# Reshaping an antibody interface with an ArsR family regulator

The target was an ArsR family transcriptional regulator from Pseudomonadota: MKNIENLYKSASKAETKLKSLANSNRLMLLCLLQDAPKDVSSLVTASGLSQSVVSQHLAKLKEADVVTADKEGKSIIYKITDPVTLSILSSLYLAYCYPN

The starting antibody Fv, numbered sequentially along each chain: VH: EVKLEESGGGLVQPGGSMKLSCVASGFTSKPRNMNWVRQSPEKGLDWVAEILNFAPLTVTHYAESVKGRFTISRDDSKNSVYLQMNNLRPEDTGIYYCTPYKYYLFYWGQGTLVTVSA VL: DVVMTQTPLSLPVSLGDQASISCRSSQSVLNKQGDTILHWFLQKPGQSPKLLIYKVSNRASGVPERFSGSGSGTDFTLKISRVEAEDLGVYFCSQAAQPPFTFGGGTKLEIK

The predicted pose of the binder on its target:
Amino acid sequence: MKNIENLYKSASKAETKLKSLANSNRLMLLCLLQDAPKDVSSLVTASGLSQSVVSQHLAKLKEADVVTADKEGKSIIYKITDPVTLSILSSLYLAYCYPN
Amino acid sequence: EVKLEESGGGLVQPGGSMKLSCVASGFTSKPRNMNWVRQSPEKGLDWVAEILNFAPLTVTHYAESVKGRFTISRDDSKNSVYLQMNNLRPEDTGIYYCTPYKYYLFYWGQGTLVTVSA
Amino acid sequence: DVVMTQTPLSLPVSLGDQASISCRSSQSVLNKQGDTILHWFLQKPGQSPKLLIYKVSNRASGVPERFSGSGSGTDFTLKISRVEAEDLGVYFCSQAAQPPFTFGGGTKLEIK
């Protein structure tokens, strides 16, 4: 049985992850990235958000280790790499979007 | 061009088992939802099962009439969806269609006939 | 479950006539985004169903303008302004707003 101090440490890590997702613009960008990896230009077009807003949210997601950015030619391609985030997004899709 | 090819149907006795396959091609990105829908003269069109793949999650749903007897699965490396059907009943007889659901548009294959008869 | 009721079950017409098919749902077929997820399919003899109209009134690619869909709430209509021989077959409405996804019983369009 884990002691209560270790459980609180785990809860703090979970809180940090959830806070990184707690924004409607960031959730929208993550849903778009769940479909396929995308560069900033594609996310701007698909989301209707400004380039500066998209870039700011991607930076926050990258700092939280939710996405990675890889250079492909002259473009920087973002991809969701955190399996916990993918599971949360799937649960949210099932609750709020499914079946469409 | 999207193409769907169902296979594996045939004649089977009540209580028997059968596995259907569907190979999908021509999608620009893999459909999240893959479905089986069946058609019989008696009951018309009737949704059977769905499978959603959200790596690492896989979610399945079944029509009440087939729960516990049918299992849907998918293998995205082979662009394939399967329906394992156990303890078959005469009322399971019909043409089984593989129907991916993408962008509000249902795509239908040619279907595969399953006949459950003594 | 959402019950989809079509009328008539059989619709005999002459070529060139207007045809009208009704579909009624037992409850609202709005998805979580507020779209009405009511579709129409045509199954020609010996073929699988094919999408004709999606989301009440949007024609699928390649569908002639003589087909139109309308309706709101729980009452929906498919109209064919001038029936042609290629339009013969069975028409189905369906909802995909909530599982289980359900279909109408079909309307057979046939020549008098």

All structures and binding effects here were computed, not measured, and the predictions may be mistaken.

## The heavy-chain loops and the target's helices

The first mutant had histidine in place of heavy-chain Asn33, leucine in place of heavy-chain Phe54 and tyrosine in place of light-chain Ile37. It was predicted to be neutral. His33 gained a hydrogen bond to the target's Pro99 backbone, and Leu54, in CDR-H2, still covered target Ser90, Tyr93 and Leu94. Tyr37 simply inherited the contact with target Asn100. The starting design remained our reference.

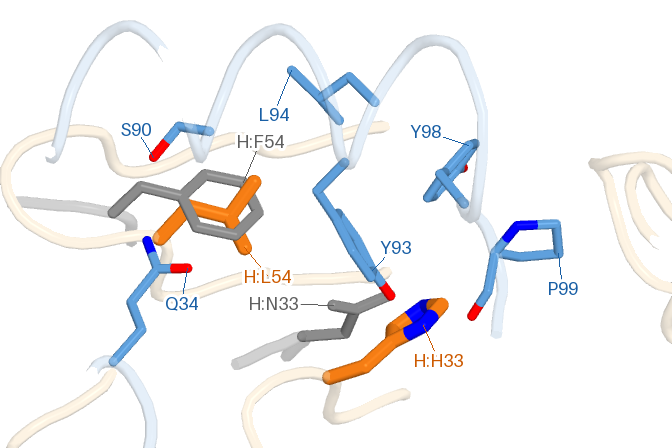
Heavy-chain Leu54 and His33 near target Tyr93 and Pro99, with old side chains gray, new ones orange and the target blue. Dashes in these pictures mark polar contacts in a single prediction; the discussion ignores those that don't recur across predictions.

Next came tryptophan in place of heavy-chain Glu50, phenylalanine in place of heavy-chain Pro56 and isoleucine in place of light-chain Gln33. This mutant was predicted to bind more tightly. Trp50 traded a hydrogen bond to target Tyr98 for packing against Tyr98 and Pro99. Phe56 extended proline's contact with target Leu86 to Pro83 and Ser87, while Ile33 only grazed the target. Broader nonpolar contact probably helped, and all three replacements entered the reference.

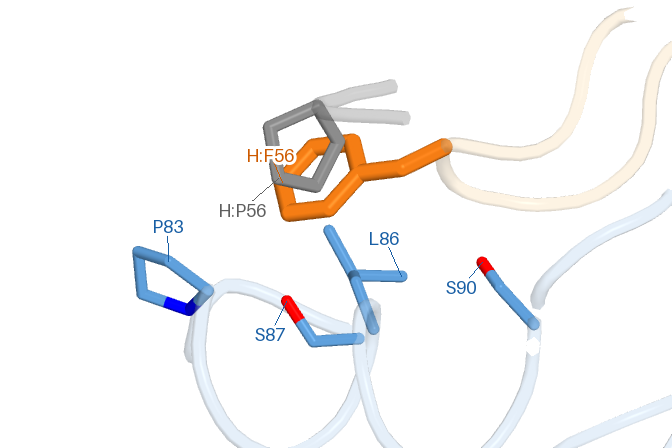
Phenylalanine in place of heavy-chain Pro56, beside target Pro83, Leu86, Ser87 and Ser90.

Serine in place of heavy-chain Phe54, leucine in place of heavy-chain Ala55 and phenylalanine in place of light-chain Asn31 gave a large predicted loss. No reliable complex emerged, so we had only the old contacts to consider. Phe54 had lain against target Cys31, Gln34, Leu89 and Tyr93, a patch serine could hardly cover. Ala55 had touched target Gln34 and Leu86, and Asn31 had hydrogen-bonded to target Asn100.

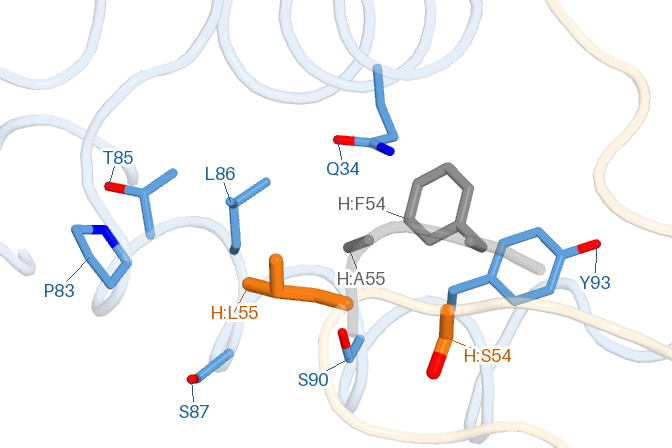
Heavy-chain Ser54 and Leu55, laid onto the earlier pose near target Gln34, Leu86 and Tyr93.

With glycine in place of heavy-chain Phe54, arginine in place of heavy-chain Tyr103 and glutamine in place of light-chain Ile33, binding was predicted to be much weaker. The pose was again uncertain. Glycine removed the ring altogether, and Tyr103, in CDR-H3, had supplied a hydrogen bond to target Asp35. Either could have mattered more than restoring the peripheral glutamine.

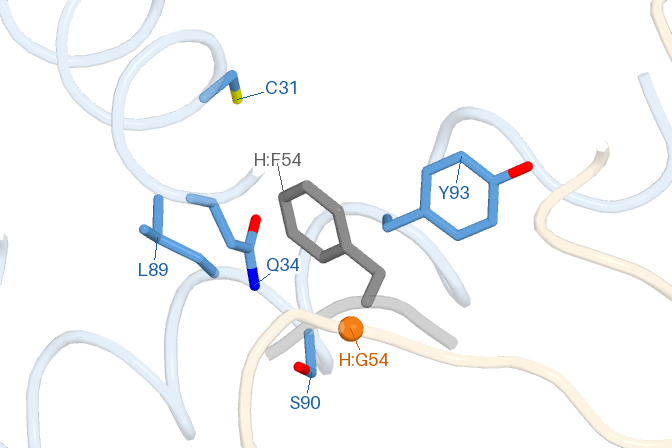
Glycine in place of heavy-chain Phe54, with target Cys31, Gln34, Leu89 and Tyr93.

Phenylalanine in place of heavy-chain Arg32, together with tyrosine in place of light-chain Asn31, was predicted to be strongly deleterious, and the mutant could not be placed with confidence. Arg32, in CDR-H1, had formed a salt bridge with target Asp35 while resting on Tyr93. Phenylalanine could not supply that charge, and tyrosine may have been too bulky for asparagine's bond to target Asn100.

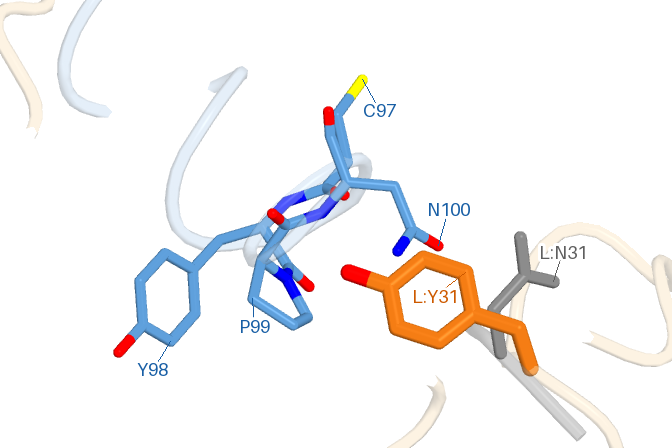
Tyrosine in place of light-chain Asn31, laid onto the earlier pose near target Tyr98 and Asn100.

Tryptophan in place of heavy-chain Phe54 and isoleucine in place of heavy-chain Leu57 brought a predicted gain. Trp54 kept phenylalanine's partners and added a hydrogen bond to target Asp35, as its ring NH allows. Ile57 lay against target Ser90 and Leu94, where leucine had met Tyr93 and Leu94. Combining packing with a polar bond plausibly suited this patch, and the pair joined the reference.

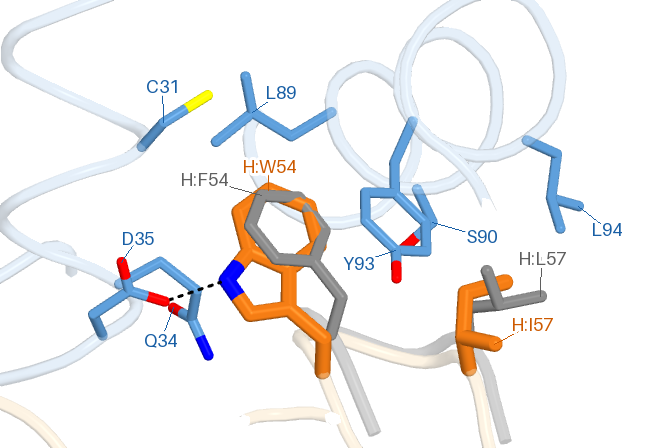
Heavy-chain Trp54 and Ile57 among target Cys31, Asp35, Leu89, Tyr93 and Leu94.

The following mutant carried aspartate in place of heavy-chain Ser29, leucine in place of heavy-chain Phe56 and threonine in place of light-chain Ala96. It was predicted to bind more tightly. Asp29 stayed near target Asp35, despite their like charges, and gained a salt bridge to Lys38. Leu56 let go of target Pro83 but held Leu86 and Ser87. Thr96 made a backbone hydrogen bond to target Asn100, where alanine had no lasting contact. The new polar links may explain the gain, and this became the reference.

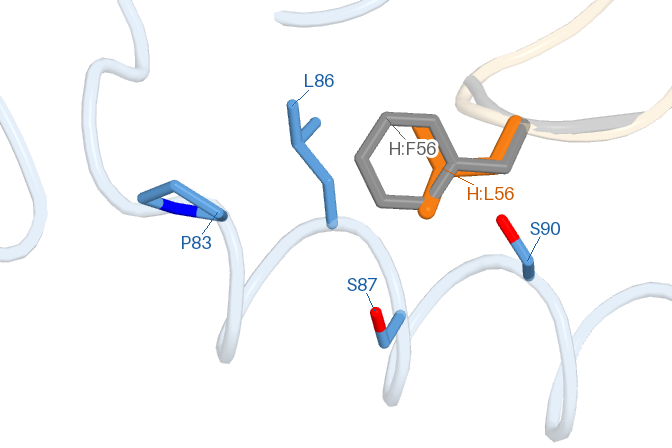
Leucine in place of heavy-chain Phe56, near target Pro83, Leu86 and Ser87.

## The CDR3 loops and the target's tail

Leucine in place of light-chain Val56 and tyrosine in place of light-chain Pro99 were predicted to be deleterious. Position 56 stayed clear of the target. In CDR-L3, tyrosine reached target Tyr98 as well as Pro99, proline's old partner, but light-chain Phe101 lost its hold on target Pro99. Perhaps the rigid proline had been shaping the loop.

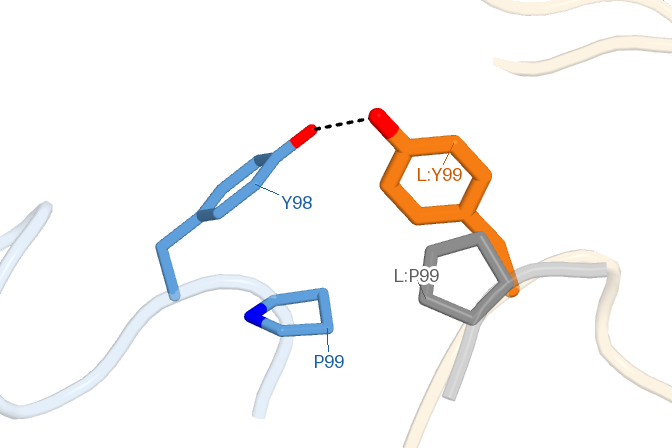
Tyrosine in place of light-chain Pro99, beside target Tyr98 and Pro99.

Isoleucine in place of heavy-chain Pro31, asparagine in place of heavy-chain Tyr101 and leucine in place of light-chain Val29 left predicted binding about unchanged, so the reference stood. Positions 31 and 29 had no persistent target contact before or after. Asn101 gave up tyrosine's hydrogen bond to target Asn100, which suggested that this bond was dispensable.

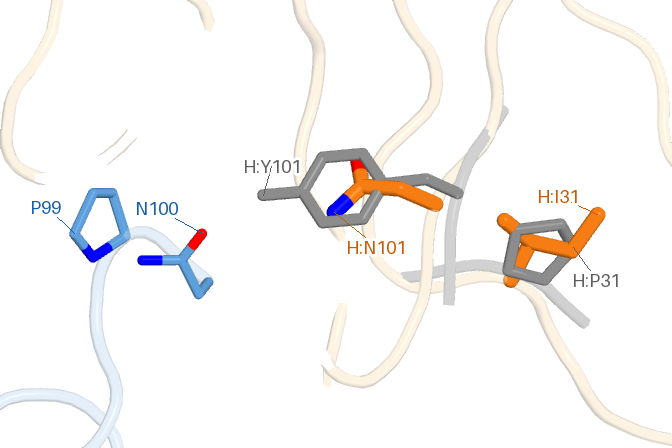
Heavy-chain Asn101 and Ile31, with target Pro99 and Asn100.

With tryptophan in place of heavy-chain Tyr104 and glutamate in place of light-chain Phe101, the mutant was predicted to bind more weakly. The old rings had rested on target Asn100 and Pro99, respectively, and neither replacement kept its contact. A charged glutamate was probably a poor partner for proline's nonpolar ring.

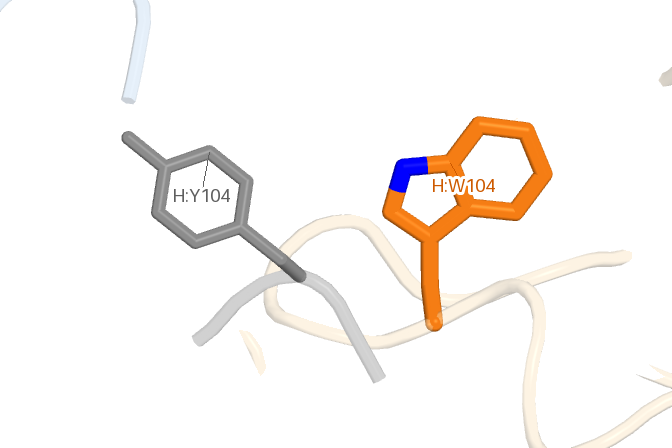
Tryptophan in place of heavy-chain Tyr104, with the old binder laid onto the new pose and no target residue close enough to draw.

A large predicted loss followed histidine in place of heavy-chain Lys30, valine in place of light-chain Ala97 and tyrosine in place of light-chain Pro99. His30 gained a backbone hydrogen bond to target Asp35, which lysine had only brushed, and Val97 remained as marginal as alanine. However, both light-chain Tyr99 and Phe101 came away from target Pro99, again suggesting a disturbed CDR-L3.

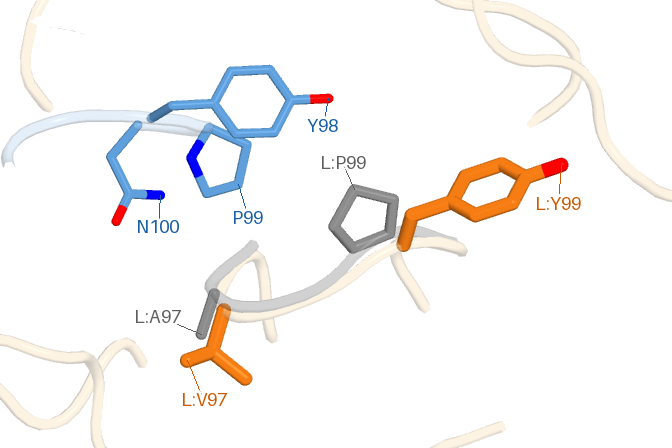
Light-chain Tyr99 and Val97, with target Tyr98, Pro99 and Asn100.

## Around CDR-H2 and CDR-L3

Threonine in place of heavy-chain Ala55, phenylalanine in place of heavy-chain Ile57 and arginine in place of heavy-chain Tyr103 were predicted to be highly deleterious, leaving no dependable pose. Ala55 had fitted against target Gln34 and Ser90, and Ile57 against Ser90, Tyr93 and Leu94, so larger residues may have crowded the helices. Arginine also displaced the tyrosine bonded to target Asp35, and its opposite charge did not rescue the mutant.

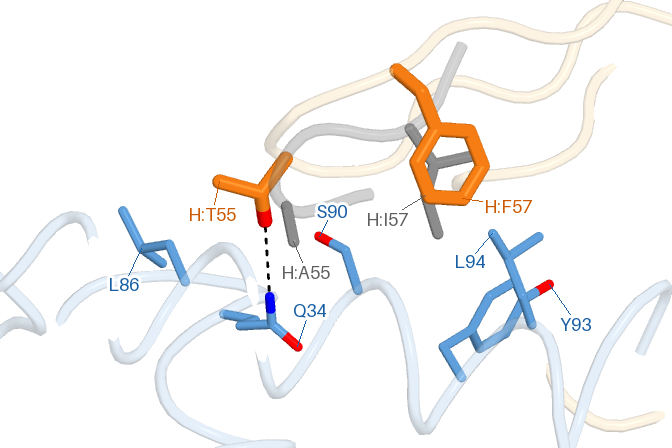
Heavy-chain Phe57 and Thr55 near target Gln34, Ser90, Tyr93 and Leu94.

Leucine in place of light-chain Val29 with tyrosine in place of light-chain Pro99 gave a predicted loss. Position 29 still made no steady contact, and Tyr99 lost proline's packing against target Pro99. Since Leu29 had appeared in a neutral mutant, tyrosine was the likelier cause.

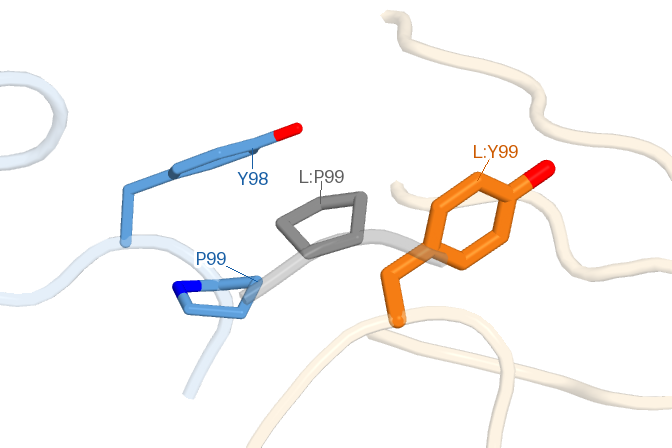
Tyrosine in place of light-chain Pro99, shown with target Tyr98 and Pro99.

Leucine in place of each of heavy-chain Ile57, light-chain Ile33 and light-chain Thr96 was predicted to weaken binding. All three kept their target partners: Ser90, Tyr93 and Leu94 for the first, a faint touch on Tyr96 for the second, and Asn100 for the third. Light-chain Phe101 slipped off target Pro99, but the contacts offered no clear explanation.

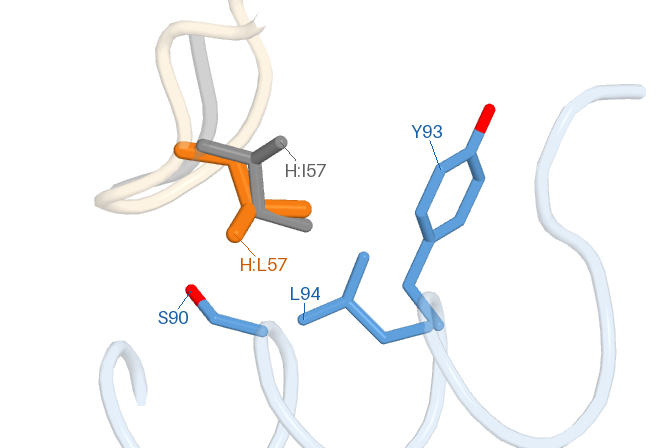
Leucine in place of heavy-chain Ile57, against target Ser90, Tyr93 and Leu94.

Alanine in place of heavy-chain Trp54, glycine in place of heavy-chain Ile57 and arginine in place of light-chain Pro99 were predicted to weaken binding greatly. No convincing complex was found. The replacements stripped two large side chains from around target Tyr93 and put a charge where proline had met target Pro99, probably undermining both regions.

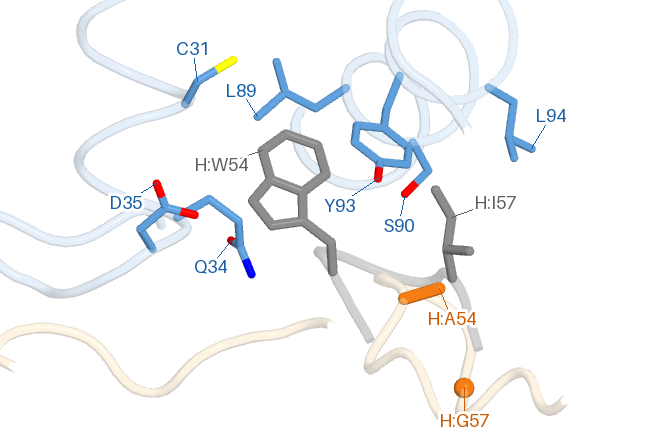
Heavy-chain Ala54 and Gly57, laid onto the earlier pose near target Asp35, Tyr93 and Leu94.

Histidine in place of heavy-chain Lys30 with tyrosine in place of light-chain Pro99 was predicted to bind far more weakly. Tyr99 touched target Tyr98 and Pro99, but His30 lost even lysine's slight contact with target Asp35. Heavy-chain Arg32 and Tyr103 also lost their bonds to that aspartate. Both mutants pairing His30 with Tyr99 fared worse than the other Tyr99 mutants, hinting that histidine added a cost.

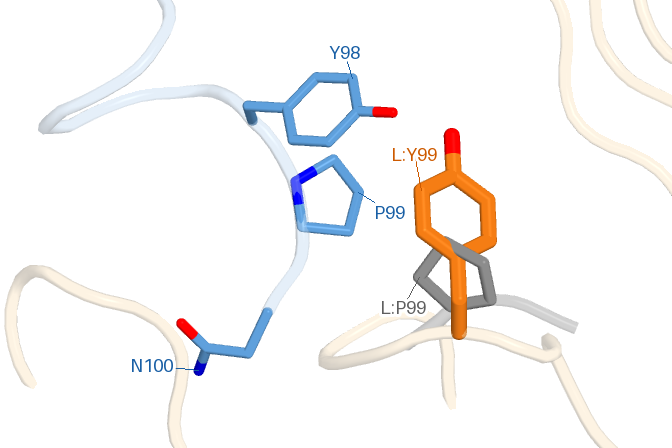
Tyrosine in place of light-chain Pro99, near target Tyr98, Pro99 and Asn100.

## The whole interface

The best design was the reference established by the seventh mutant: VH: EVKLEESGGGLVQPGGSMKLSCVASGFTDKPRNMNWVRQSPEKGLDWVAWILNWALITVTHYAESVKGRFTISRDDSKNSVYLQMNNLRPEDTGIYYCTPYKYYLFYWGQGTLVTVSA VL: DVVMTQTPLSLPVSLGDQASISCRSSQSVLNKIGDTILHWFLQKPGQSPKLLIYKVSNRASGVPERFSGSGSGTDFTLKISRVEAEDLGVYFCSQTAQPPFTFGGGTKLEIK

It carried heavy-chain Asp29, Trp50, Trp54, Leu56 and Ile57, and light-chain Ile33 and Thr96. It was predicted to bind much more tightly than the starting antibody, with moderate confidence in the modelled interface.

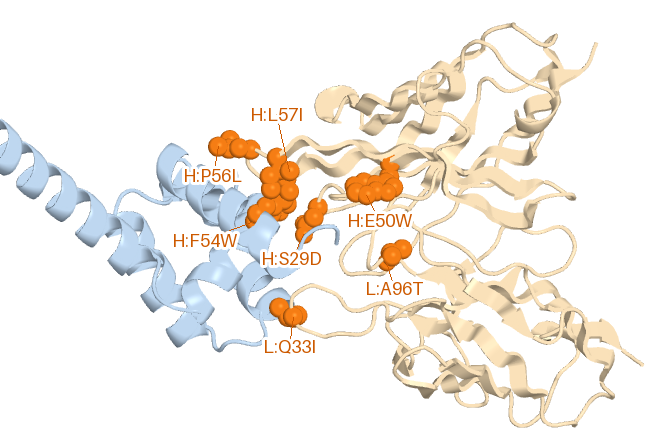
The final complex, with the target pale blue, the binder pale orange and side chains changed from the start as orange spheres.

So what did this target want? Because replacements came in groups, individual roles remained inferences. Along the target's helices, the predictions favored a nonpolar CDR-H2, with a bulky residue at heavy-chain 54, preferably tryptophan, a small alanine at 55, leucine at 56 and isoleucine at 57. Around target Asp35 and Lys38, they favored complementary polar partners in heavy-chain Arg32, Tyr103 and Asp29. At the target's tail, from Tyr98 to Asn100, they favored rings, namely heavy-chain Trp50 and Tyr104 and light-chain Pro99 and Phe101, alongside light-chain Thr96.

The predictions argued against small residues at heavy-chain 54, arginine at heavy-chain 103, aromatics at light-chain 31, and trading away heavy-chain Arg32 or light-chain Pro99.